# Shaping an antibody against a HAD family hydrolase

The target is a HAD family hydrolase from Burkholderiaceae, possibly one domain of the full protein. The site spans helices, strands and loops near its C-terminus, together with its N-terminal tip.

Target sequence: MSIKGILFDAYGTLCDIRDKRRPFAKLVQASPDRQRARDLVMTRPFDLREAAREFDVDGVDLDVLEDDLAAELASIELFEEVSEVLKHLRAGGLRLGVVSNLAQPYAEPLLRLLPFDLDAYAWSFSVGSLKPDSAIFTAALDMLDLSPDEILMVGDTFDADYEGARKSGMHALHLDREGVSERPVPTIMTLRKLTDYAPG

Starting antibody Fv: VH: QVQLQESGPGLVKPSQTLSLTCSFSGFSSSLSSLDVGWIRQPSGKGLEWLAYIDADDNKLYNPSLKSRLTISKDTSKNQVSLKITSVTAADTAVYFCARVKITGIGYWGQGTLVTVSS VL: DIQMTQSTSSLSASVGDRVTITCRASQRIDNYLAWYQQKPGKAVKLLIYYASRLQSGVPSRFSGSGSGTDYTLTISSLQQEDFATYFCQQNFSNPRTFGQGTKLEIK

Structure prediction before any mutation:
């Protein structure tokens, strides 16, 4: 049994927001029914204004929130090793994909930063499901055309990524870029360590 | 090409500090970033994991021995050292250094015998 | 600490035999399991990493399998040079504990 594919979390794993303004969080906080807004903001394909209408938000300046969103999206950068590691893994014949809990506007900026088009993108807003739920992992499996036991999931959120992938029958590896926590599982601080799983 | 060599005192008296050195070659310290571990094997017994140090100087110790162990790295000499304080006869063993990966121990040194005897 | 149990401490076999050595962990280890070969006077040699991955330079007659808590090393056709002691080791949590070993002897 060998690993034939790798799934990555997006934000915190492949890329980072350098100028955090949290416009969707502000929108959710301003919603009359905050719990409903939290449940839907990443499971429906909303832009900012569509979310504001769906959540019945009044009393915020949507132009300010749009400026905040534009600033956040412009500040997104890949972590320094990501391009090099992705190129190496693809050259090794691995299929590569993303599984991410995110609001719709954050998908395209990541795609522009990637060094090449990956084999799968399972976005929570597109699937209608969040990690660690099985549906989003099943969607990624279908896109990769691989079985769970052939896939390694790598992400920085232990419950959503590591435990979610394990419950779906995938291999998993925890990423802690700060290196400050002890986990009961193997942990890496950089994606460069993925060569420990490659034949060479 | 890749070589790890343990160096130790051979004989140490009880209550003293045992010092071990692992020298390694065939690696670029800036690019190949070595994770190094120490394992020991008492005569006629199984293998016991002792300590680990990664390229970023993060250290991890066997909890049962942690109060007595110190691991350190000298990148200018391509050396990793292990110290064990307050040794007893129970510390008599062959000591190995090794190149460690998250999935297993890829390369082991030949081992060096240390005897603790009065 | 995760205990690694190799239920058989010694095993006799002949050249050409298929040999299976088992290892059980006291809790799940998510395939973070390695197999090593030790011979007197020789360096310990990694055979299998991540439960089933063959280390470079190791003959293909060696294979690993298993999941969860139960893992096996298989030698499909035993050779003269394979008589040695075999250890499993979990790499899931600190300390990285070893099984007690299984000595494979000529029958």
């Amino acid at each position: 049994m060998s690993i034939k594919g790798i799934l990555f979390d997006a934000y915190g794993t492949l890329c980072d927001i350098r100028d955090k303004r949290r416009p969707f969080a502000k929108l959710v906080q301003a919603s009359p029914d905050r719990q409903r807004a939290r449940d839907l903001v990443m499971t429906r394909p909303f832009d900012l204004r569509e979310a504001a209408r769906e959540f019945d938000v009044d009393g915020v300046d949507l132009d300010v929130l749009e400026d905040d969103l534009a600033a956040e999206l412009a500040s997104i950068e890949l972590f320094e090793e990501v391009s090099e590691v992705l190129k190496h893994l693809r050259a090794g014949g691995l299929r590569l994909g993303v599984v991410s809990n995110l609001a719709q506007p954050y998908a395209e900026p990541l795609l522009r930063l990637l060094p090449f088009d990956l084999d799968a993108y399972a976005w929570s807003f597109s699937v209608g499901s969040l990690k660690p739920d099985s549906a989003i992992f099943t969607a990624a499996l279908d896109m990769l055309d691989l079985s769970p036991d052939e896939i390694l999931m790598v992400g920085d959120t232990f419950d959503a990524d590591y435990e979610g992938a394990r419950k779906s029958g995938m291999h998993a590896l925890h990423l802690d870029r700060e290196g400050v926590s002890e986990r009961p599982v193997p942990t890496i601080m950089t994606l460069r360590k993925l060569t420990d799983y490659a034949p060479g | 090409q890749v070589q790890l060599q343990e160096s130790g005192p051979g004989l140490v008296k009880p209550s003293q500090t045992l010092s071990l050195t692992c020298s390694f070659s065939g690696f670029s310290s800036s690019l190949s970033s070595l994770d190094v571990g120490w394992i020991r094997q008492p005569s006629g017994k199984g293998l016991e994991w002792l300590a680990y140090i990664d390229a970023d100087d993060n250290k991890l110790y066997n909890p049962s021995l942690k109060s007595r162990l110190t691991i350190s790295k000298d990148t200018s000499k391509n050396q990793v050292s292990l110290k064990i304080t307050s040794v007893t006869a129970a510390d008599t063993a062959v000591y190995f250094c090794a190149r460690v990966k998250i999935t297993g121990i890829g390369y082991w040194g030949q081992g060096t015998l240390v005897t603790v005897s009065s | 600490d995760i205990q690694m149990t190799q239920s058989t401490s010694s095993l006799s076999a002949s050249v050409g035999d298929r040999v299976t050595i088992t290892c059980r962990a006291s809790q799940r280890i998510d395939n973070y399991l390695a197999w090593y070969q030790q011979k007197p006077g020789k360096a310990v040699k990694l055979l299998i990493y991540y439960a089933s991955r063959l280390q470079s330079g190791v003959p293909s007659r060696f294979s690993g399998s298993g999941s969860g808590t139960d893992y096996t090393l298989t030698i499909s056709s035993l050779q003269q040079e394979d008589f040695a002691t075999y250890f499993c080791q979990q790499n899931f949590s600190n300390p990285r504990t070893f099984g007690q070993g299984t000595k494979l002897e000529i029958k």

All structures and binding outcomes here are computed predictions, and none comes from an experiment. Residues are numbered sequentially along each chain. Each design is built on the best one so far, called the template, and compared with it.

## The heavy-chain loops and light-chain CDR-L1

How does heavy-chain L60N + I102Y compare with the starting template? It probably underperforms. I102, in CDR-H3, rests against target L173, I188, D196 and Y197, and its backbone hydrogen-bonds to D196. L60, in CDR-H2, has no stable contact. The new design cannot be placed reliably on the target. Tyrosine may be too bulky for the isoleucine's niche, but the two changes cannot be judged separately.

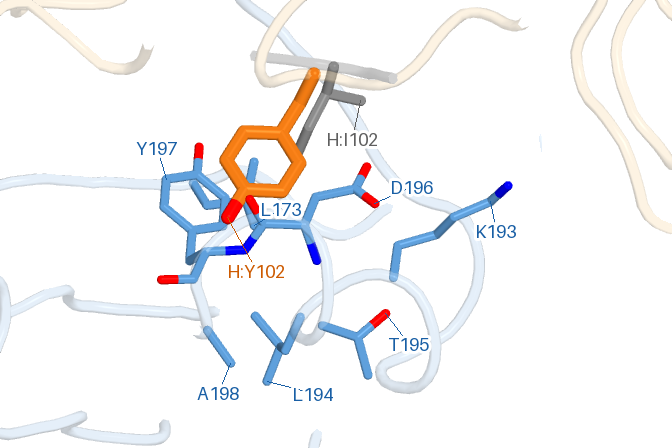
Heavy-chain I102Y laid onto the template's pose, with the old side chain gray, the new one orange, and target residues including L173, D196 and Y197 blue. Only one of the repeated predictions is pictured each time, with dashes for its possible hydrogen bonds; only those that persist from model to model count as bonds in the text.

Is heavy-chain K101R predicted to make a stronger or a weaker binder? Neither: modelled binding is about equivalent, so lysine stays. Both side chains lie against target D196 from CDR-H3. Arginine keeps the positive charge and adds a salt bridge to D196, without any evident benefit.

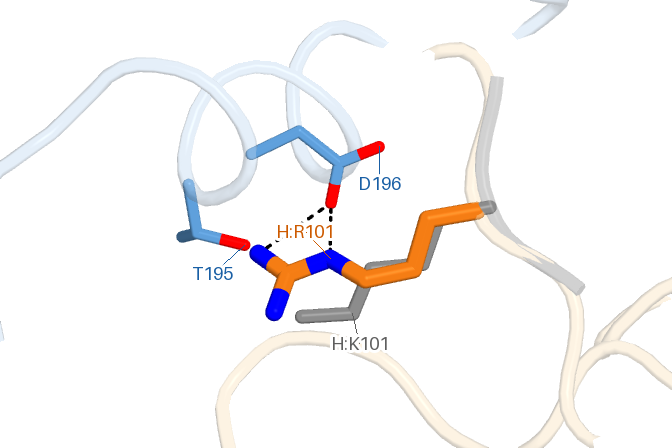
Heavy-chain K101R beside target T195 and D196.

Does light-chain D30E tighten predicted binding? No, it is expected to weaken it. D30, in CDR-L1, hydrogen-bonds to target Y162 and lies against R166, forming a salt bridge. With glutamate, no dependable pose emerges. The charge is the same, so the extra methylene may carry the carboxylate past the spot where it can serve both partners.

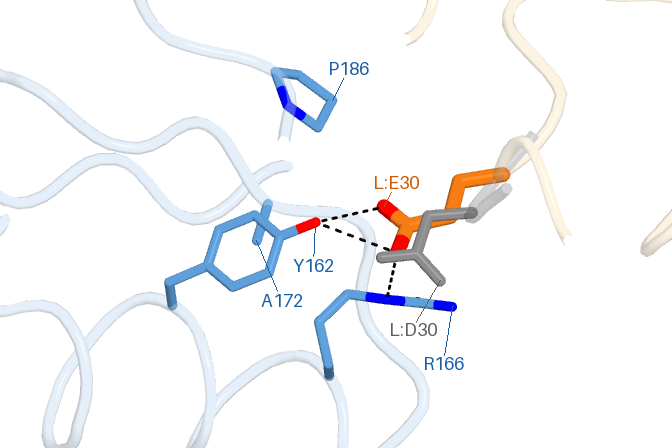
Light-chain D30E with target Y162, R166, A172 and P186.

How does heavy-chain K101D fare against the template? It probably does worse. Lysine sits against target D196, whereas the aspartate design has no reliable placement. Since arginine is tolerated here, a reasonable inference is that a negative side chain is repelled by the target's carboxylate.

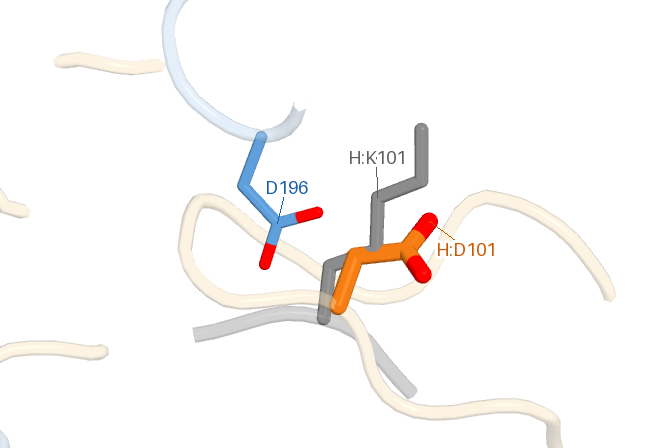
Heavy-chain K101D laid onto the template's pose beside target D196.

Which better describes heavy-chain S33F, a stronger binder than the template or a weaker one? A weaker one, by prediction. S33, in CDR-H1, makes no lasting target contact, and the new design's pose is uncertain, so contacts do not explain the loss. A large ring might disturb the loop itself.

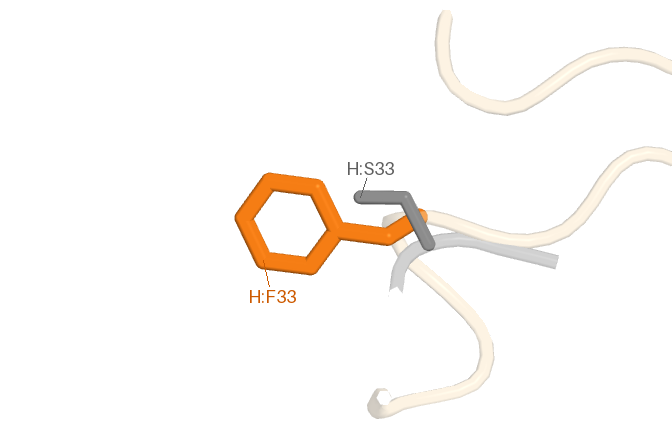
Heavy-chain S33F laid onto the template's pose, with no target residue near enough to draw.

## CDR-H3 and the second loop of each chain

Does heavy-chain I102V + light-chain R53N bind more tightly in the model? Yes, predicted binding is tighter, and both changes enter the template. Heavy-chain V102 keeps the backbone hydrogen bond to target D196 and the packing against D196 and Y197, while exchanging L173 and I188 for K193. In CDR-L2, R53 hydrogen-bonds to the backbone of target Y197, whereas N53 only grazes M1. Smaller side chains may let the surfaces settle together, though this design alone cannot assign the credit.

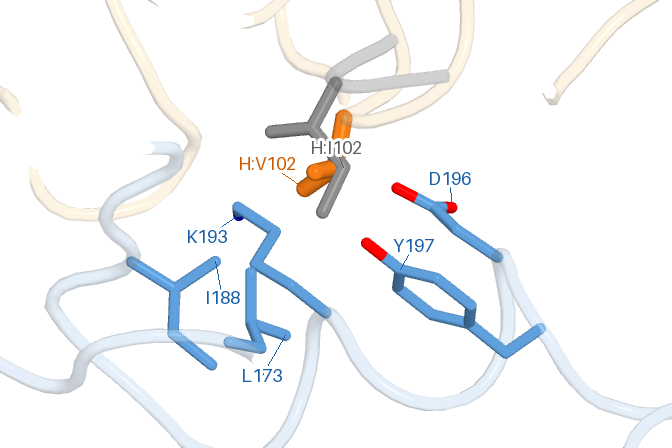
Heavy-chain I102V among target L173, I188, K193, D196 and Y197.

How does heavy-chain A55D affect the binder? It probably outperforms the template, and the change is kept. A55, in CDR-H2, brushes target K193, while D55 has no steady partner. Elsewhere, heavy-chain L31 comes to rest against target E84. An acid near K193 could offer longer-range attraction, but direct contacts give no clear explanation.

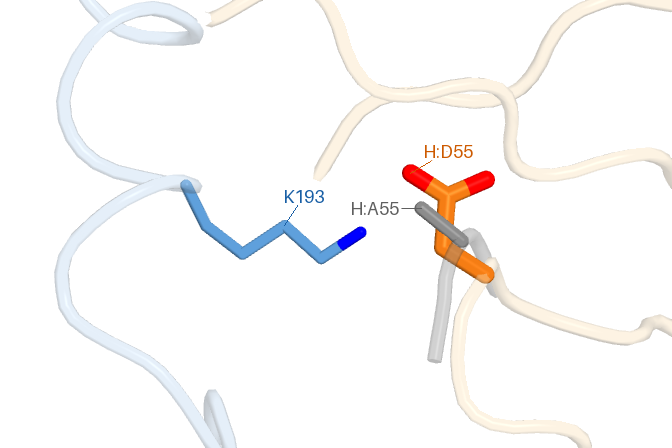
Heavy-chain A55D near target K193.

## The light-chain loops and heavy-chain CDR-H1

Is light-chain N31H expected to be a stronger binder or a weaker one? Neither: it is predicted to bind about equally, and N31 stays. Histidine turns a glancing CDR-L1 contact with target H171 into fuller packing. However, light-chain R28 loses its salt bridge to target E163 and approaches the like-charged R166, which may cancel the gain.

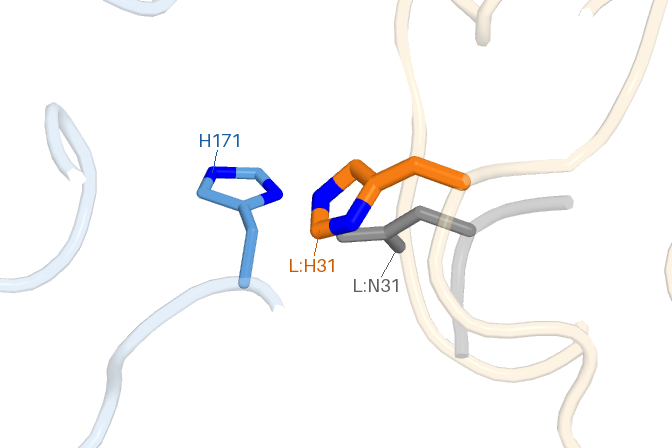
Light-chain N31H beside target H171.

Does heavy-chain L31Q + light-chain Y32M hold the target more tightly? No, computed binding is weaker. Y32, in CDR-L1, hydrogen-bonds to target Y197 and the A172 backbone, and packs against P186 and Y197. Methionine keeps only P186. In CDR-H1, glutamine gives up leucine's contacts with target E84 and H88.

Heavy-chain D54 and D56 gain salt bridges to target K193 and R192, respectively. Yet target D196 loses packing from heavy-chain V102 and a hydrogen bond from heavy-chain T103, and light-chain R28 parts from target E163. These losses seem to outweigh the new bridges, though either change could be responsible.

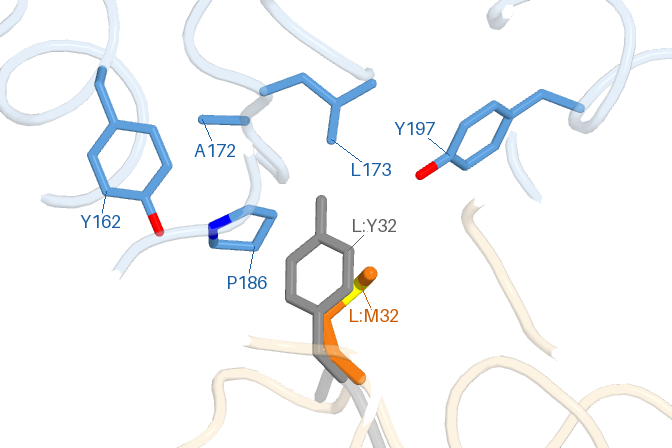
Light-chain Y32M with target A172, P186, Y197 and their neighbours.

How does light-chain Y32H compare with the template? It probably underperforms by a wide margin. Like methionine, histidine retains target P186 but loses both hydrogen bonds and the packing against Y197. The same contacts with target D196 and E163 also disappear. Both replacements suggest that this spot needs tyrosine's combination of a broad ring and a far-reaching hydroxyl.

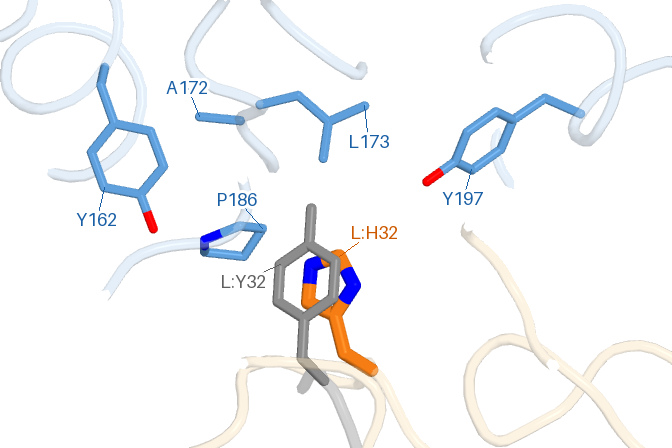
Light-chain Y32H among target Y162, A172, L173, P186 and Y197.

Does light-chain S93E give a stronger or a weaker predicted binder? A weaker one. S93, in CDR-L3, has no consistent target contact. Glutamate reaches target P184, while light-chain Y49 loses a hydrogen bond to the backbone of target A198. Proline offers a carboxylate no charged partner, so the added contact may not repay its cost.

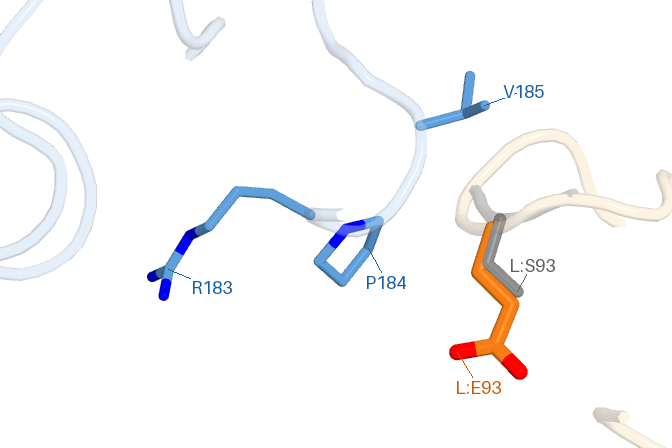
Light-chain S93E beside target R183, P184 and V185.

Does light-chain N53R bind more tightly than the template? No, predicted binding is far weaker. Asparagine only skims target M1 and S2. Arginine regains its hydrogen bond to the target Y197 backbone, but light-chain Y49 loses its bond to target A198, and heavy-chain L31 leaves target E84. This reversal isolates position 53 and supports a contribution from the earlier R53N. Perhaps the long arginine makes its bond at the expense of the overall fit.

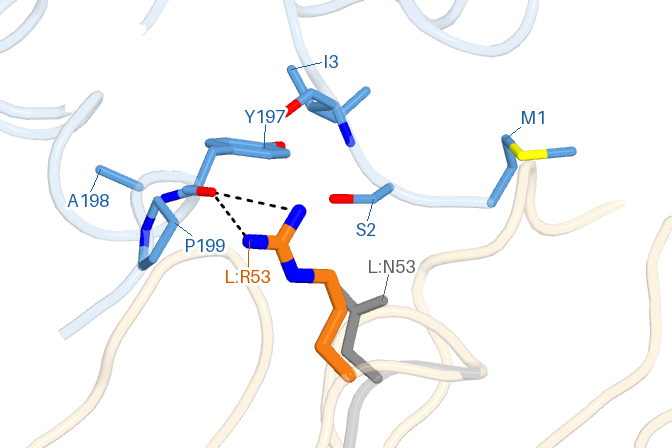
Light-chain N53R with target residues including M1, S2, Y197 and A198.

What does light-chain N31T do to the binder? It probably falls far below the template. Asparagine lightly touches target H171, and threonine does the same with H171 and R166. Other contacts shift: target Y197 takes a hydrogen bond from light-chain Y50 in place of Y32, and target D196 loses packing from heavy-chain V102 and its bond from T103. A new salt bridge from heavy-chain D55 to target K193 does not compensate. Unlike asparagine and the tolerated histidine, threonine branches next to the backbone, which may distort CDR-L1.

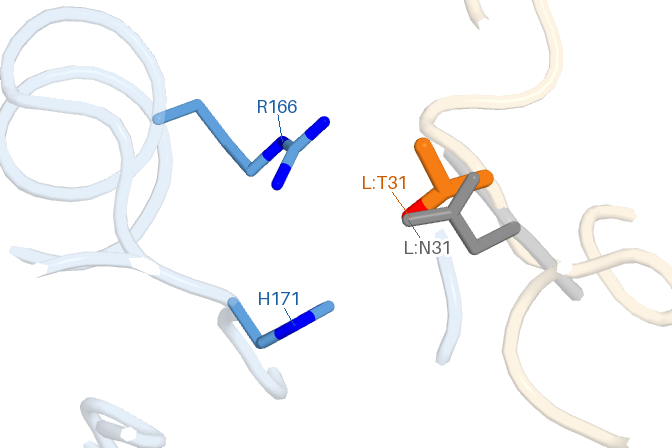
Light-chain N31T near target R166 and H171.

Which describes light-chain Y50V, a stronger binder or a weaker one? A stronger binder in the prediction, and it becomes the template. In CDR-L2, valine gives up tyrosine's hydrogen bond to target H171 but still nestles against H171 and Y197. Light-chain D30 gains packing with target Y162, light-chain N31 with target H171, and light-chain N53 bonds to the backbone of target I3. Although heavy-chain N58 leaves target M189, the compact valine appears to let the light chain sit closer.

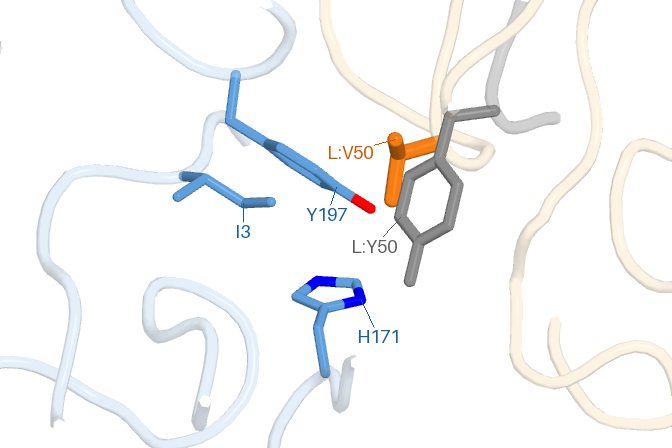
Light-chain Y50V with target I3, H171 and Y197.

## Around target D196, H171 and R166

Does heavy-chain T103L tighten modelled binding? No, it is predicted to weaken it greatly. Both CDR-H3 side chains lie against target Y197, and leucine adds a hydrogen bond to it through its own backbone. Heavy-chain R99 also gains a salt bridge to target D196. However, heavy-chain V102 shifts onto target L173 and I188, losing its bond to D196 and its packing against Y197. The larger leucine may push the loop out of register.

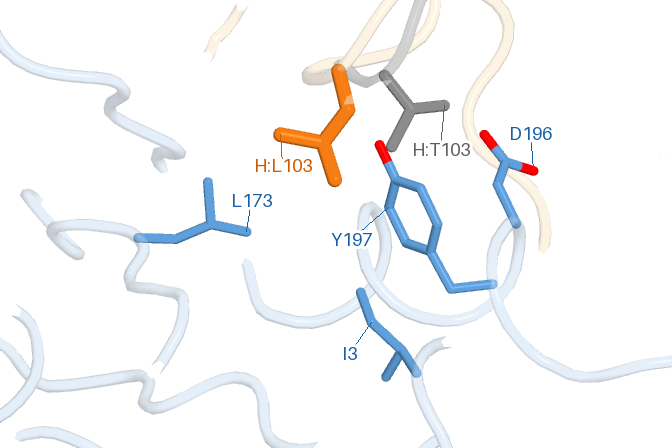
Heavy-chain T103L among target I3, L173, D196 and Y197.

How does heavy-chain K101N + light-chain S52W measure up to the template? It probably does much worse. Heavy-chain N101 still touches target D196 but lacks a complementary charge. In CDR-L2, tryptophan trades serine's hydrogen bond to the target M1 backbone for packing against M1, D149 and H171, while light-chain V50 loses target Y197. Lost charge, added bulk or both could be responsible.

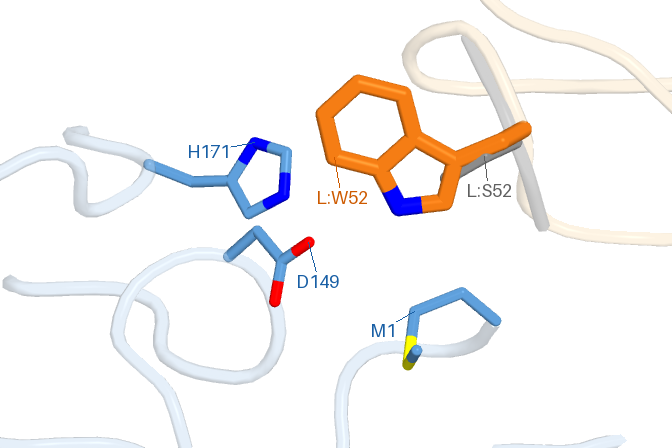
Light-chain S52W beside target M1, D149 and H171.

Is light-chain D30E + N31H a stronger binder than the template or a weaker one? It is predicted to be far weaker. In the template, D30 engages target Y162 and R166, and light-chain N31 rests on target H171. The new design yields no trustworthy pose. The earlier single changes point toward glutamate as the cause, but they come from different templates, so histidine may also contribute.

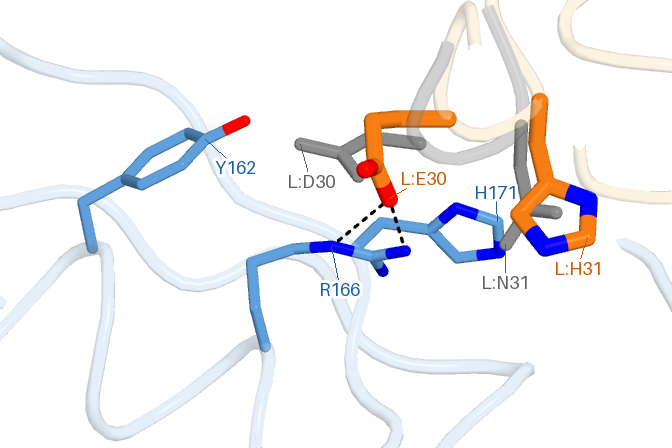
Light-chain D30E + N31H with target Y162, R166 and H171.

## The whole interface

The best design carries heavy-chain A55D + I102V and light-chain Y50V + R53N. It is predicted to bind far better than the start, with a confidently modelled interface.

Its sequence: VH: QVQLQESGPGLVKPSQTLSLTCSFSGFSSSLSSLDVGWIRQPSGKGLEWLAYIDDDDNKLYNPSLKSRLTISKDTSKNQVSLKITSVTAADTAVYFCARVKVTGIGYWGQGTLVTVSS VL: DIQMTQSTSSLSASVGDRVTITCRASQRIDNYLAWYQQKPGKAVKLLIYVASNLQSGVPSRFSGSGSGTDYTLTISSLQQEDFATYFCQQNFSNPRTFGQGTKLEIK

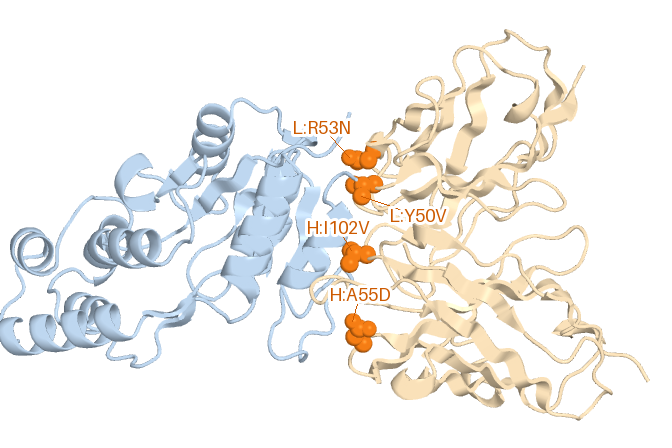
The final complex, with the target pale blue, the binder pale orange and the side chains that differ from the start as orange spheres.

On the light chain, the predictions favor precise polar contacts from CDR-L1: a short acid at 30 for target Y162 and R166, asparagine at 31 beside target H171, and tyrosine at 32 for target A172, P186 and Y197. In CDR-L2 they favor modest size, with hydrophobic V50 against target H171 and Y197, and polar S52 and N53 bonding to the target's N-terminal backbone.

On the heavy chain, they favor a positive side chain at 101 beside target D196, followed by compact V102 and T103, which preserve the backbone bond to target D196 and the packing on Y197. Aspartate at heavy-chain 55 helps for reasons that remain unclear. Heavy-chain D35 pairs with target K193, light-chain R28 pairs with target E163, and light-chain F92 covers target P184 to P186, though no design tests these positions.

The predictions disfavor an acid at heavy-chain 101 or light-chain 93, a longer acid at light-chain 30, threonine at light-chain 31, and loss of light-chain Y32. They also disfavor extra bulk at heavy-chain 33 and 103 and light-chain 53, and possibly at heavy-chain 102 and light-chain 52, where larger residues appear only in paired changes. Overall, they favor side chains that fit without displacing their neighbours' contacts.